Interviewer: The target is a nuclear transport factor 2 family protein from Zunongwangia: MSLRGKKLVEEFYRLFSNEPKEATALLHPEVTLDWYSSTGYRKLNKTNLTDLIKEMNVSYESLRLETYKTIKEDQNVVIYFSYYVKTIENPEEELPFGDFMVIWELKENLLYKGSQISQLPH

The starting antibody Fv, with each chain numbered sequentially, is: VH: QVQLVQSGAEVKKPGASVKVSCKASGYISQSEGMHWVRQAPGQGLEWMGRIMMKLPYKKYAPRLQDRVTMTRDTSTSTVYMELSSLRSEDTAVYYCARQRFGTPAYWGQGTTVTVSS VL: DVVMTQSPLSLPVTLGQPASISCKSSQSYVSKYGYTLLNWFQQRPGQSPRRLIYEVSKRDSGVPDRFSGSGSGTDFTLKISRVEAEDVGVYYCMQWVGAISTFGQGTRLEIK

This is the structural model for those sequences.
Amino acid sequence: MSLRGKKLVEEFYRLFSNEPKEATALLHPEVTLDWYSSTGYRKLNKTNLTDLIKEMNVSYESLRLETYKTIKEDQNVVIYFSYYVKTIENPEEELPFGDFMVIWELKENLLYKGSQISQLPH
Amino acid sequence: QVQLVQSGAEVKKPGASVKVSCKASGYISQSEGMHWVRQAPGQGLEWMGRIMMKLPYKKYAPRLQDRVTMTRDTSTSTVYMELSSLRSEDTAVYYCARQRFGTPAYWGQGTTVTVSS
Amino acid sequence: DVVMTQSPLSLPVTLGQPASISCKSSQSYVSKYGYTLLNWFQQRPGQSPRRLIYEVSKRDSGVPDRFSGSGSGTDFTLKISRVEAEDVGVYYCMQWVGAISTFGQGTRLEIK
């Protein structure tokens, strides 16, 4: 069964953290993400997002997503969550990676246009 | 693309310390690390360790962990490698390299450190 | 402790001919998420190293398609389909195994 709405977006972030090779299948070919963070602005396309997912998952022992809220209105889904990481060398210590709020416009049952604000450490 | 500029050549005596800097230009993400690799004259590459740019995480090669210290200054996008108790066999070119997909991808120009009496 | 063993250590090749370099790891490693972080680097005379291949077989940007990587488990190979004069240098394999990276000894490629 194809995922829709909130479940589609929640599944993307679950895959981001747990099955990164599968996460890109939920991204529209023309996906864009406008990311505003405490360290600057980036515009990401599908290639950039795919690279980011891989980099995060090879750099850390684990990524833990903590979702606080998911809200849907029409074709837009807002998700509010935090990421936590454990390092490969010291997996006993979990560190905050950042807090995120993202608005995803969905198209053709895929993540199409995202607007992301984050607070990153330092 | 990404540019890494390292500090200039150093000449040191045995027993001293050396601190090499590596400044990155452009955007640095939290997922990116900086590797240090050295190469003695006529020899191969030796991995020294990695420091993450924006998280308090680093790992040193076991052979060097008692003498190497890596630090960062996130405000200037600069990492530092300090090697103490220098010996003649520490004479080498020291490279910093920015990782991509976990391993060194974009390399600095290298810094020659000569340890001689 | 992972040991990476390259062969041959010296590789004289005639221009336009193929070259093949072997890299053997003392242990098999696949990351938690299924990645094999086996890499190949080229160091031309007097230059910094350059990554050619990541993830066993994937070429970095700007790397000519005459370079190819293959392998699995503990056995990996870098091939150059037609050696050109600019390919002279030393080639290193390297594996990231959890927290530790290890380079092979290097293979010096020369034109004979």

Designer: All structures and binding outcomes here are computed predictions, not measurements.

Interviewer: Does light G34R + K58W tend to improve or spoil binding?

Designer: It is predicted to do neither, so the starting design stays. Light 34, in CDR-L1, hydrogen-bonds to target K21 through its backbone, which arginine can do as well as glycine. Light K58, in CDR-L2, sits near the like charge of target K54. Tryptophan removes that pairing but finds no lasting contact of its own.

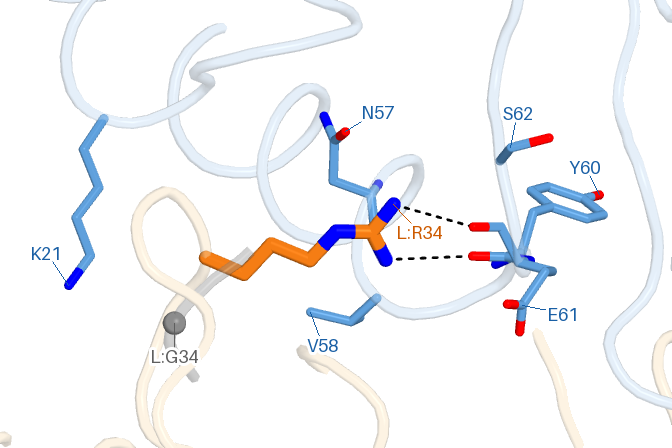
Light G34R near target K21, N57 and E61, with the old side chain gray, the new one orange and target residues blue. Throughout, dashed lines are the polar contacts of just the one model drawn; the text counts only contacts that most of the models share.

Interviewer: Is complex formation favoured or disfavoured by heavy Y27N + F101W + G102K?

Designer: Strongly disfavoured, in the prediction. Beforehand, heavy Y27 in CDR-H1 rests against target R42. In CDR-H3, heavy F101 lies against target D51 and K54, and the backbones of heavy F101 and G102 both bond to target E55. The candidate has no reliable placement. Larger side chains may crowd this target helix, but no single change can be blamed.

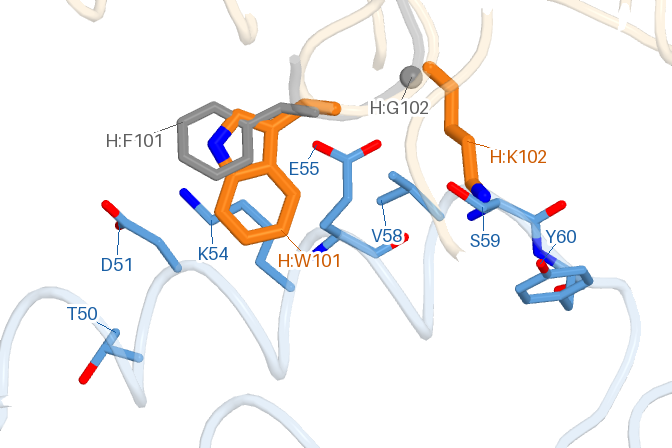
Heavy F101W + G102K laid onto the earlier design's pose, near target D51, K54 and E55.

Interviewer: With light W96M + G98V, would the binder hold the target more firmly?

Designer: No, it is modelled to hold about as firmly as before, and neither change is kept. In CDR-L3, light W96 only grazes target V58, I88 and E89, and methionine makes no consistent contact. Light 98 just brushes target I88 as either glycine or valine, so little is lost or gained.

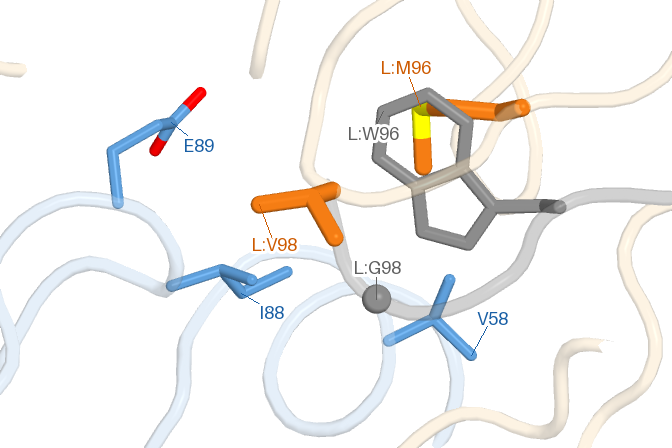
Light W96M + G98V beside target V58, I88 and E89.

Interviewer: What verdict would you give light E55D?

Designer: Neutral: predicted binding is flat, and glutamate stays. The shorter aspartate preserves the salt bridge from CDR-L2 to target K54, though it no longer packs against that lysine. The close approach of light K58 to the same lysine also disappears. Either acid seems to serve here.

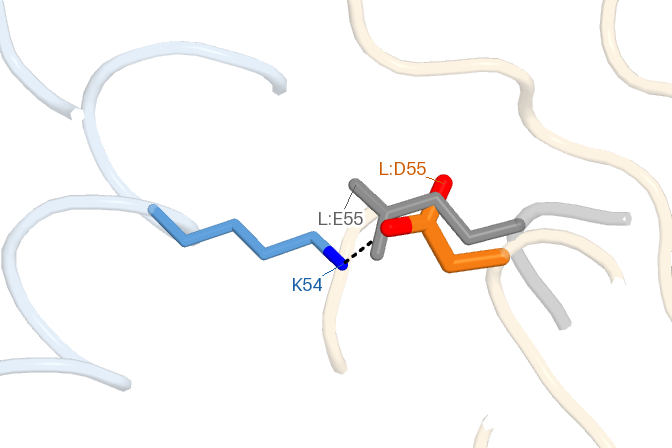
Light E55D next to target K54.

Interviewer: What is the expected effect of heavy R100P + light G98N?

Designer: It is expected to diminish binding sharply. Heavy R100 in CDR-H3 forms a salt bridge with target D51, while light G98 hardly reaches target I88. Proline removes the charge and restricts the loop's backbone, which is a plausible cause, but the candidate's complex is too uncertain to confirm it.

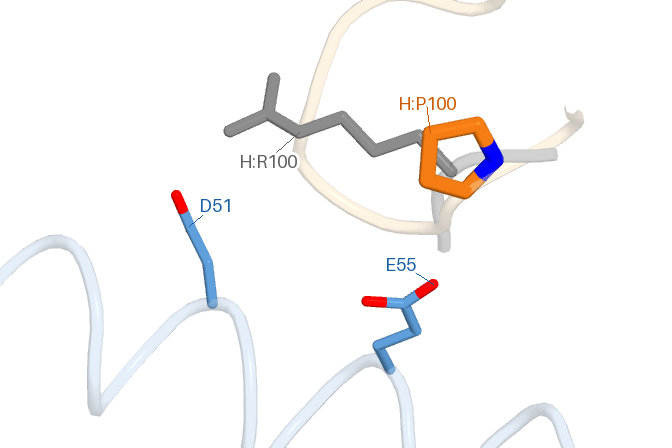
Heavy R100P with target D51 and E55.

Interviewer: Does heavy Q30W + L55M + R100N outperform the best design so far?

Designer: No, it is predicted to underperform. In the starting design, heavy Q30 in CDR-H1 bonds to the backbone of target F97, heavy L55 in CDR-H2 nestles against target Y60 and F97, and heavy R100 pairs with target D51. No dependable structure shows what replaces these contacts. Both candidates lacking heavy R100 fall behind, which suggests its charge matters, although neither isolates it.

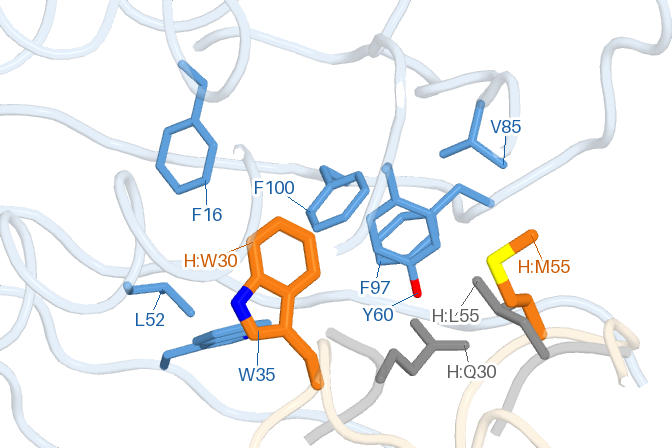
Heavy Q30W + L55M among target W35, Y60, V85 and F97.

Interviewer: Does heavy G33Q tend to improve or spoil binding?

Designer: It tends to improve predicted binding, and this candidate becomes the best design so far. Glycine at this CDR-H1 position has no persistent contact, whereas glutamine reaches just far enough to brush target S59 and Y60. It may fill a gap or steady the loop, but such faint contacts do not really explain the gain.

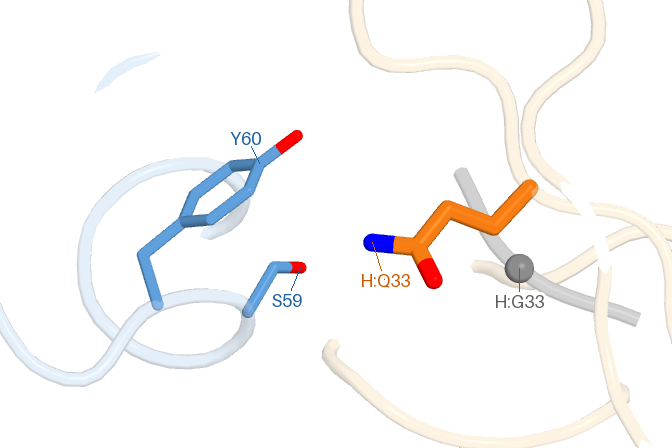
Heavy G33Q beside target S59 and Y60.

Interviewer: Is complex formation favoured by heavy Q30P + light L37F + light G98E?

Designer: It is computed to be disfavoured. Proline at heavy 30 lies against target W35 and F97 instead of F97 and L120. Light 37 still meets target V58, and light E98 finds no partner. Elsewhere, heavy Q99 loses its hydrogen bond to target S59, while light Y33 leaves target P20 and trades its bond to the target S17 backbone for one to N18. The cost may be spread across several loops.

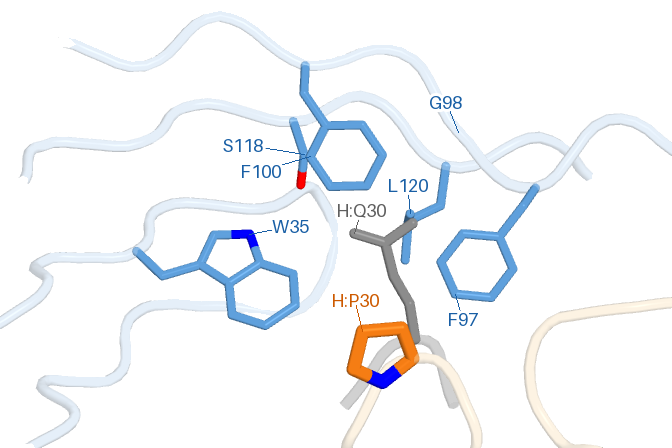
Heavy Q30P near target W35, F97 and L120.

Interviewer: Would heavy R50H + F101I make the binder hold on more firmly?

Designer: No, less firmly, by the prediction. Heavy R50 in CDR-H2 has a salt bridge with target E89, which histidine reduces to a hydrogen bond. Isoleucine at heavy 101 keeps the contact with target K54 and the backbone bond to target E55, but no longer covers target D51. Heavy K54 also comes away from target T39. Either change could be responsible.

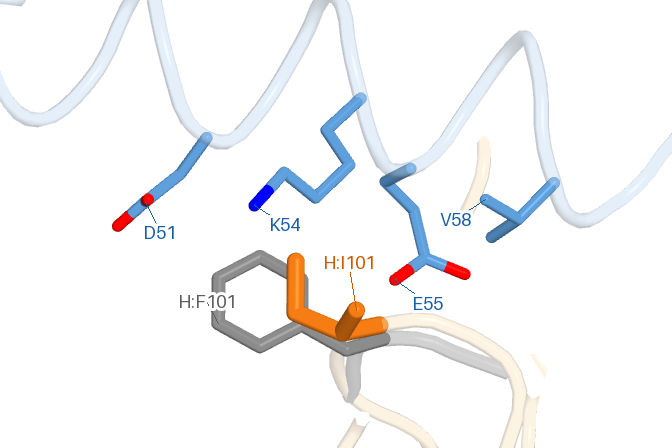
Heavy F101I with target D51, K54, E55 and V58.

Interviewer: What is your verdict on light Y33W + Y54W?

Designer: Unfavourable: modelled binding goes down. Light Y33 in CDR-L1 bonds to the backbone of target S17 and sits against target N18, P20 and N57. Tryptophan retains only the last two. At light 54, a framework position, tryptophan makes fuller contact with target K54, but that apparently does not compensate.

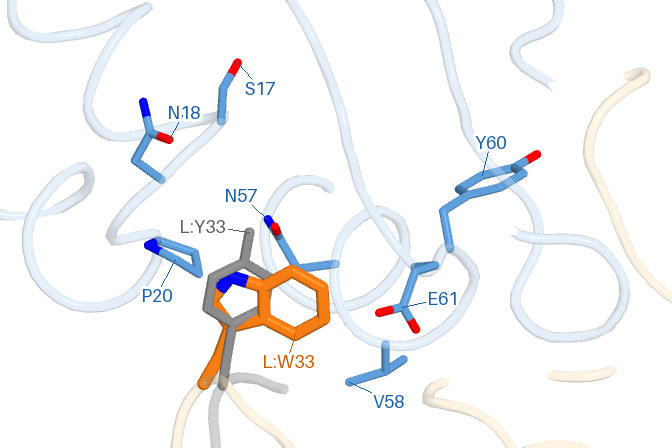
Light Y33W among target S17, N18, P20 and N57.

Interviewer: What effect should heavy S31T + heavy R50G + light Y33D have?

Designer: It is expected to diminish binding greatly. Heavy S31 only skims the target around E55, M56 and F97, but heavy R50 supplies the bridge to target E89 and light Y33 the bond to target S17. The candidate cannot be placed with confidence. My inference is that glycine and a short aspartate give up two separate polar anchors at once.

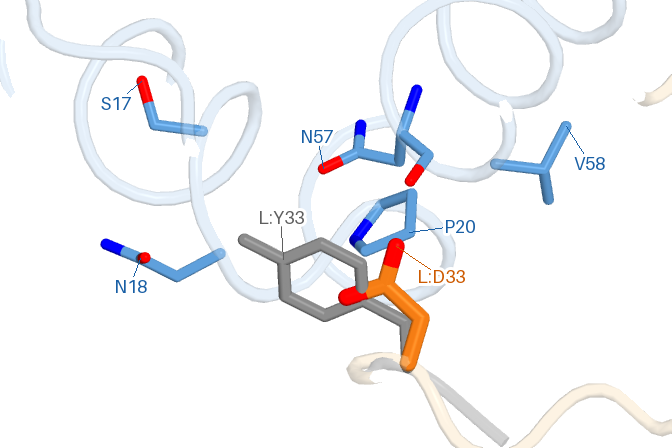
Light Y33D near target S17, N18, P20 and N57.

Interviewer: Is it fair to say that heavy Q99N + light Y33T outperforms the best design so far?

Designer: No, its predicted binding is weaker. Heavy Q99 in CDR-H3 bonds to target E55 and S59, and asparagine keeps only the bond to E55. Threonine at light 33 still touches target P20 and N57 but loses S17 and N18. Both replacements are shorter, so reach may be the problem.

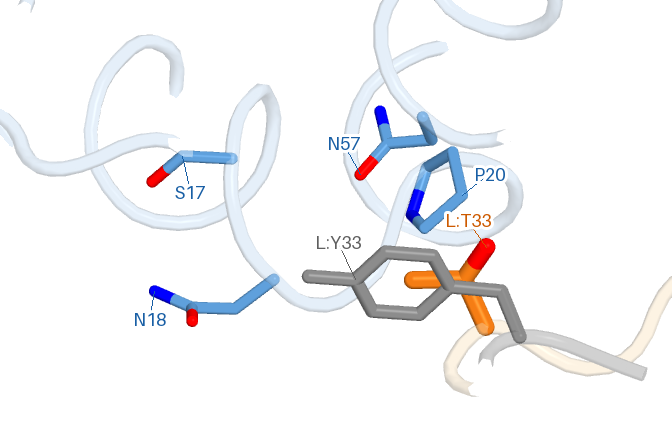
Light Y33T beside target S17, N18, P20 and N57.

Interviewer: Does light W96R tend to improve binding or spoil it?

Designer: It seems to do neither in the prediction, so the best design so far still carries only heavy G33Q. Arginine exchanges packing against target I88 for a hydrogen bond to the backbone of target V58. Heavy M52 gains contact with target T87, and heavy Y57 with target N90 and E93, while heavy K54 loses target T39. The added contacts bring no clear benefit.

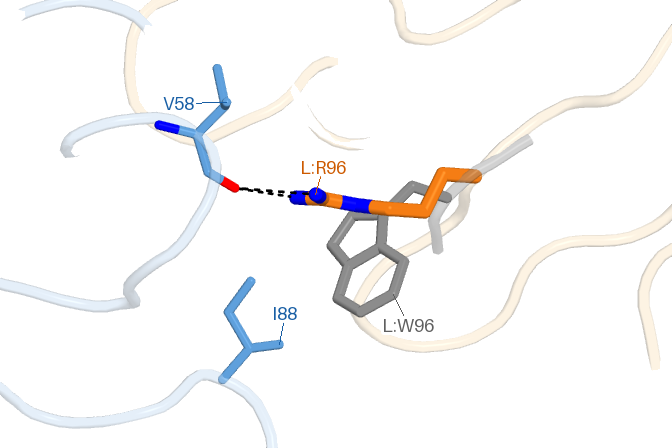
Light W96R with target V58 and I88.

Interviewer: Is complex formation favoured or disfavoured by heavy K54F + light Y33K + light W96R?

Designer: Strongly favoured, as computed, and all three changes are carried forward. Phenylalanine at heavy 54, in CDR-H2, keeps the contact with target T39 and adds target L120, a good hydrophobic partner for a ring. Lysine at light 33 gives up packing against target N18 and P20, but stays against N57 and bonds to the backbones of target S17 and Y60. Its long, amine-tipped side chain suits backbone carbonyls. Light R96 only grazes target S59 and I88.

Around them, heavy I28, S31 and M52 pick up target T39, Y60 and T87 respectively, and light Y35 leaves target K21. Since light W96R is neutral alone, the other two changes are the likelier contributors, though the three may act together.

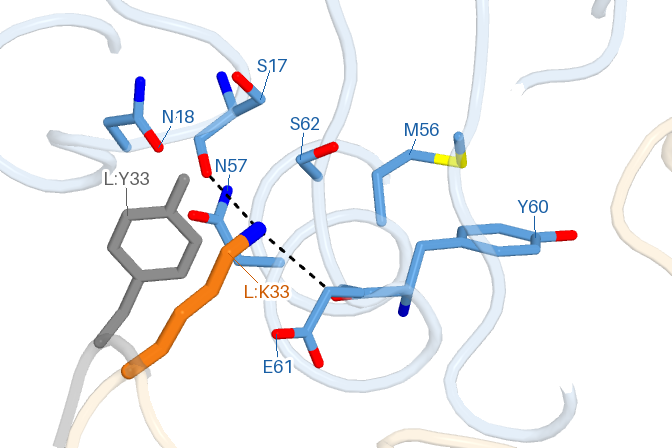
Light Y33K among target S17, N57 and Y60.

Interviewer: With heavy Q30P added on its own, would that design hold on more firmly?

Designer: No, it is predicted to hold less firmly. Heavy Q30 now bonds to target S118 and the backbone of target F97. Proline sits against target W35, F97 and L120 but cannot make those bonds. Heavy S31, L55 and P56 also lose their respective contacts with target Y60, V85 and L95, although light K33 gains a bond to target N57. Proline may both remove a polar anchor and disturb nearby packing.

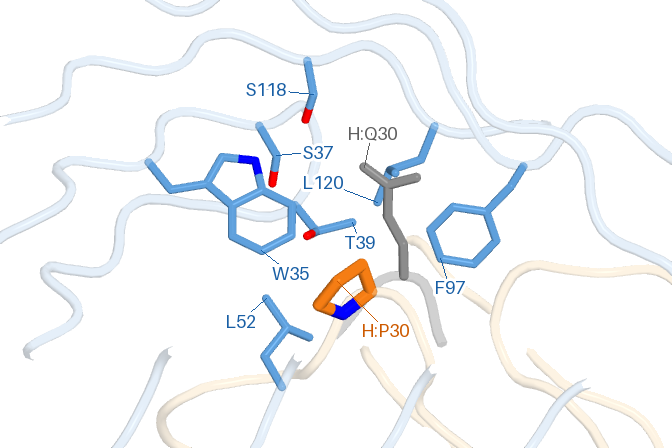
Heavy Q30P with target W35, F97, S118 and L120.

Interviewer: What verdict does heavy Y57W + light Y54F get?

Designer: Unfavourable, with predicted binding going down. Heavy Y57 in CDR-H2 lies against target T87, N90 and L95 and hydrogen-bonds to N90 and E93. Tryptophan keeps the packing but loses the bonds. Light 54 scarcely touches target K54 either way. Heavy L55 also leaves target V85, heavy K59 meets target E89, and light K33 swaps its bond to target Y60 for one to N57. The missing hydroxyl at heavy 57 is a likely cause, though it is not isolated.

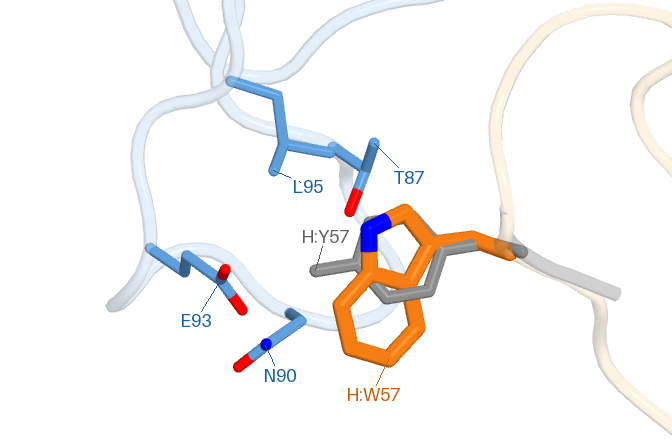
Heavy Y57W beside target T87, N90, E93 and L95.

Interviewer: Does heavy R50N + M52Y outperform the best design so far?

Designer: Yes, it is predicted to bind better, and both changes are kept. Heavy M52 rests on target T87, whereas tyrosine spans target Y60, T87 and E89 and hydrogen-bonds to E89. Asparagine at heavy 50 replaces the salt bridge to that glutamate with a hydrogen bond, and light R96 now provides the bridge. Heavy L55 loses contact with target Y60. The earlier candidates that remove heavy R50 lack both heavy Y52 and light R96, which may be why they fare differently.

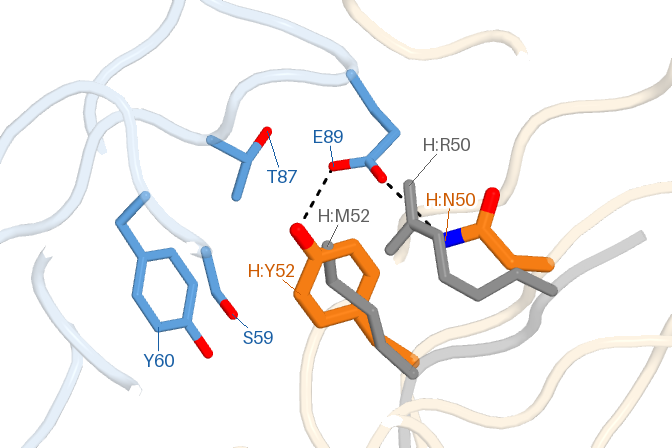
Heavy R50N + M52Y near target S59, Y60, T87 and E89.

Interviewer: Which design comes out best overall?

Designer: That last candidate, whose predicted binding is far better than the start's and whose interface is confidently modelled. It carries heavy G33Q + R50N + M52Y + K54F and light Y33K + W96R: VH: QVQLVQSGAEVKKPGASVKVSCKASGYISQSEQMHWVRQAPGQGLEWMGNIYMFLPYKKYAPRLQDRVTMTRDTSTSTVYMELSSLRSEDTAVYYCARQRFGTPAYWGQGTTVTVSS VL: DVVMTQSPLSLPVTLGQPASISCKSSQSYVSKKGYTLLNWFQQRPGQSPRRLIYEVSKRDSGVPDRFSGSGSGTDFTLKISRVEAEDVGVYYCMQRVGAISTFGQGTRLEIK

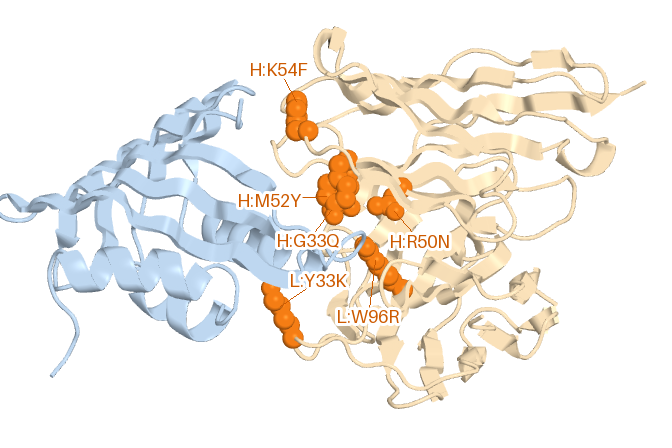
The whole final complex, with the target pale blue, the binder pale orange and side chains that differ from the start as orange spheres.

Interviewer: What does this target want from a binder?

Designer: The predictions favour an aromatic CDR-H2: phenylalanine at heavy 54 against target T39 and L120, and tyrosines at heavy 52 and 57 that pack around target T87 while bonding to target E89 and E93. They also favour surrounding target E89 with polar partners, here including heavy N50 and a positive charge from light R96. Much of this rests on grouped changes, so individual shares are uncertain.

Along the target helix from D51 to S59, the preferred arrangement keeps heavy R100 for charge, heavy F101 for packing, heavy Q99 for reach and an acid of either length at light 55. Glutamine is favoured over glycine at heavy 33 and over proline at heavy 30. Light 33 appears to need a long hydrogen-bond donor that reaches the target S17 backbone, with lysine in the best design.

The predictions argue against proline at heavy 30 or 100, extra bulk at heavy 101 and 102, shortened polar side chains at heavy 99 and light 33, and tryptophan in place of a tyrosine that hydrogen-bonds to the target.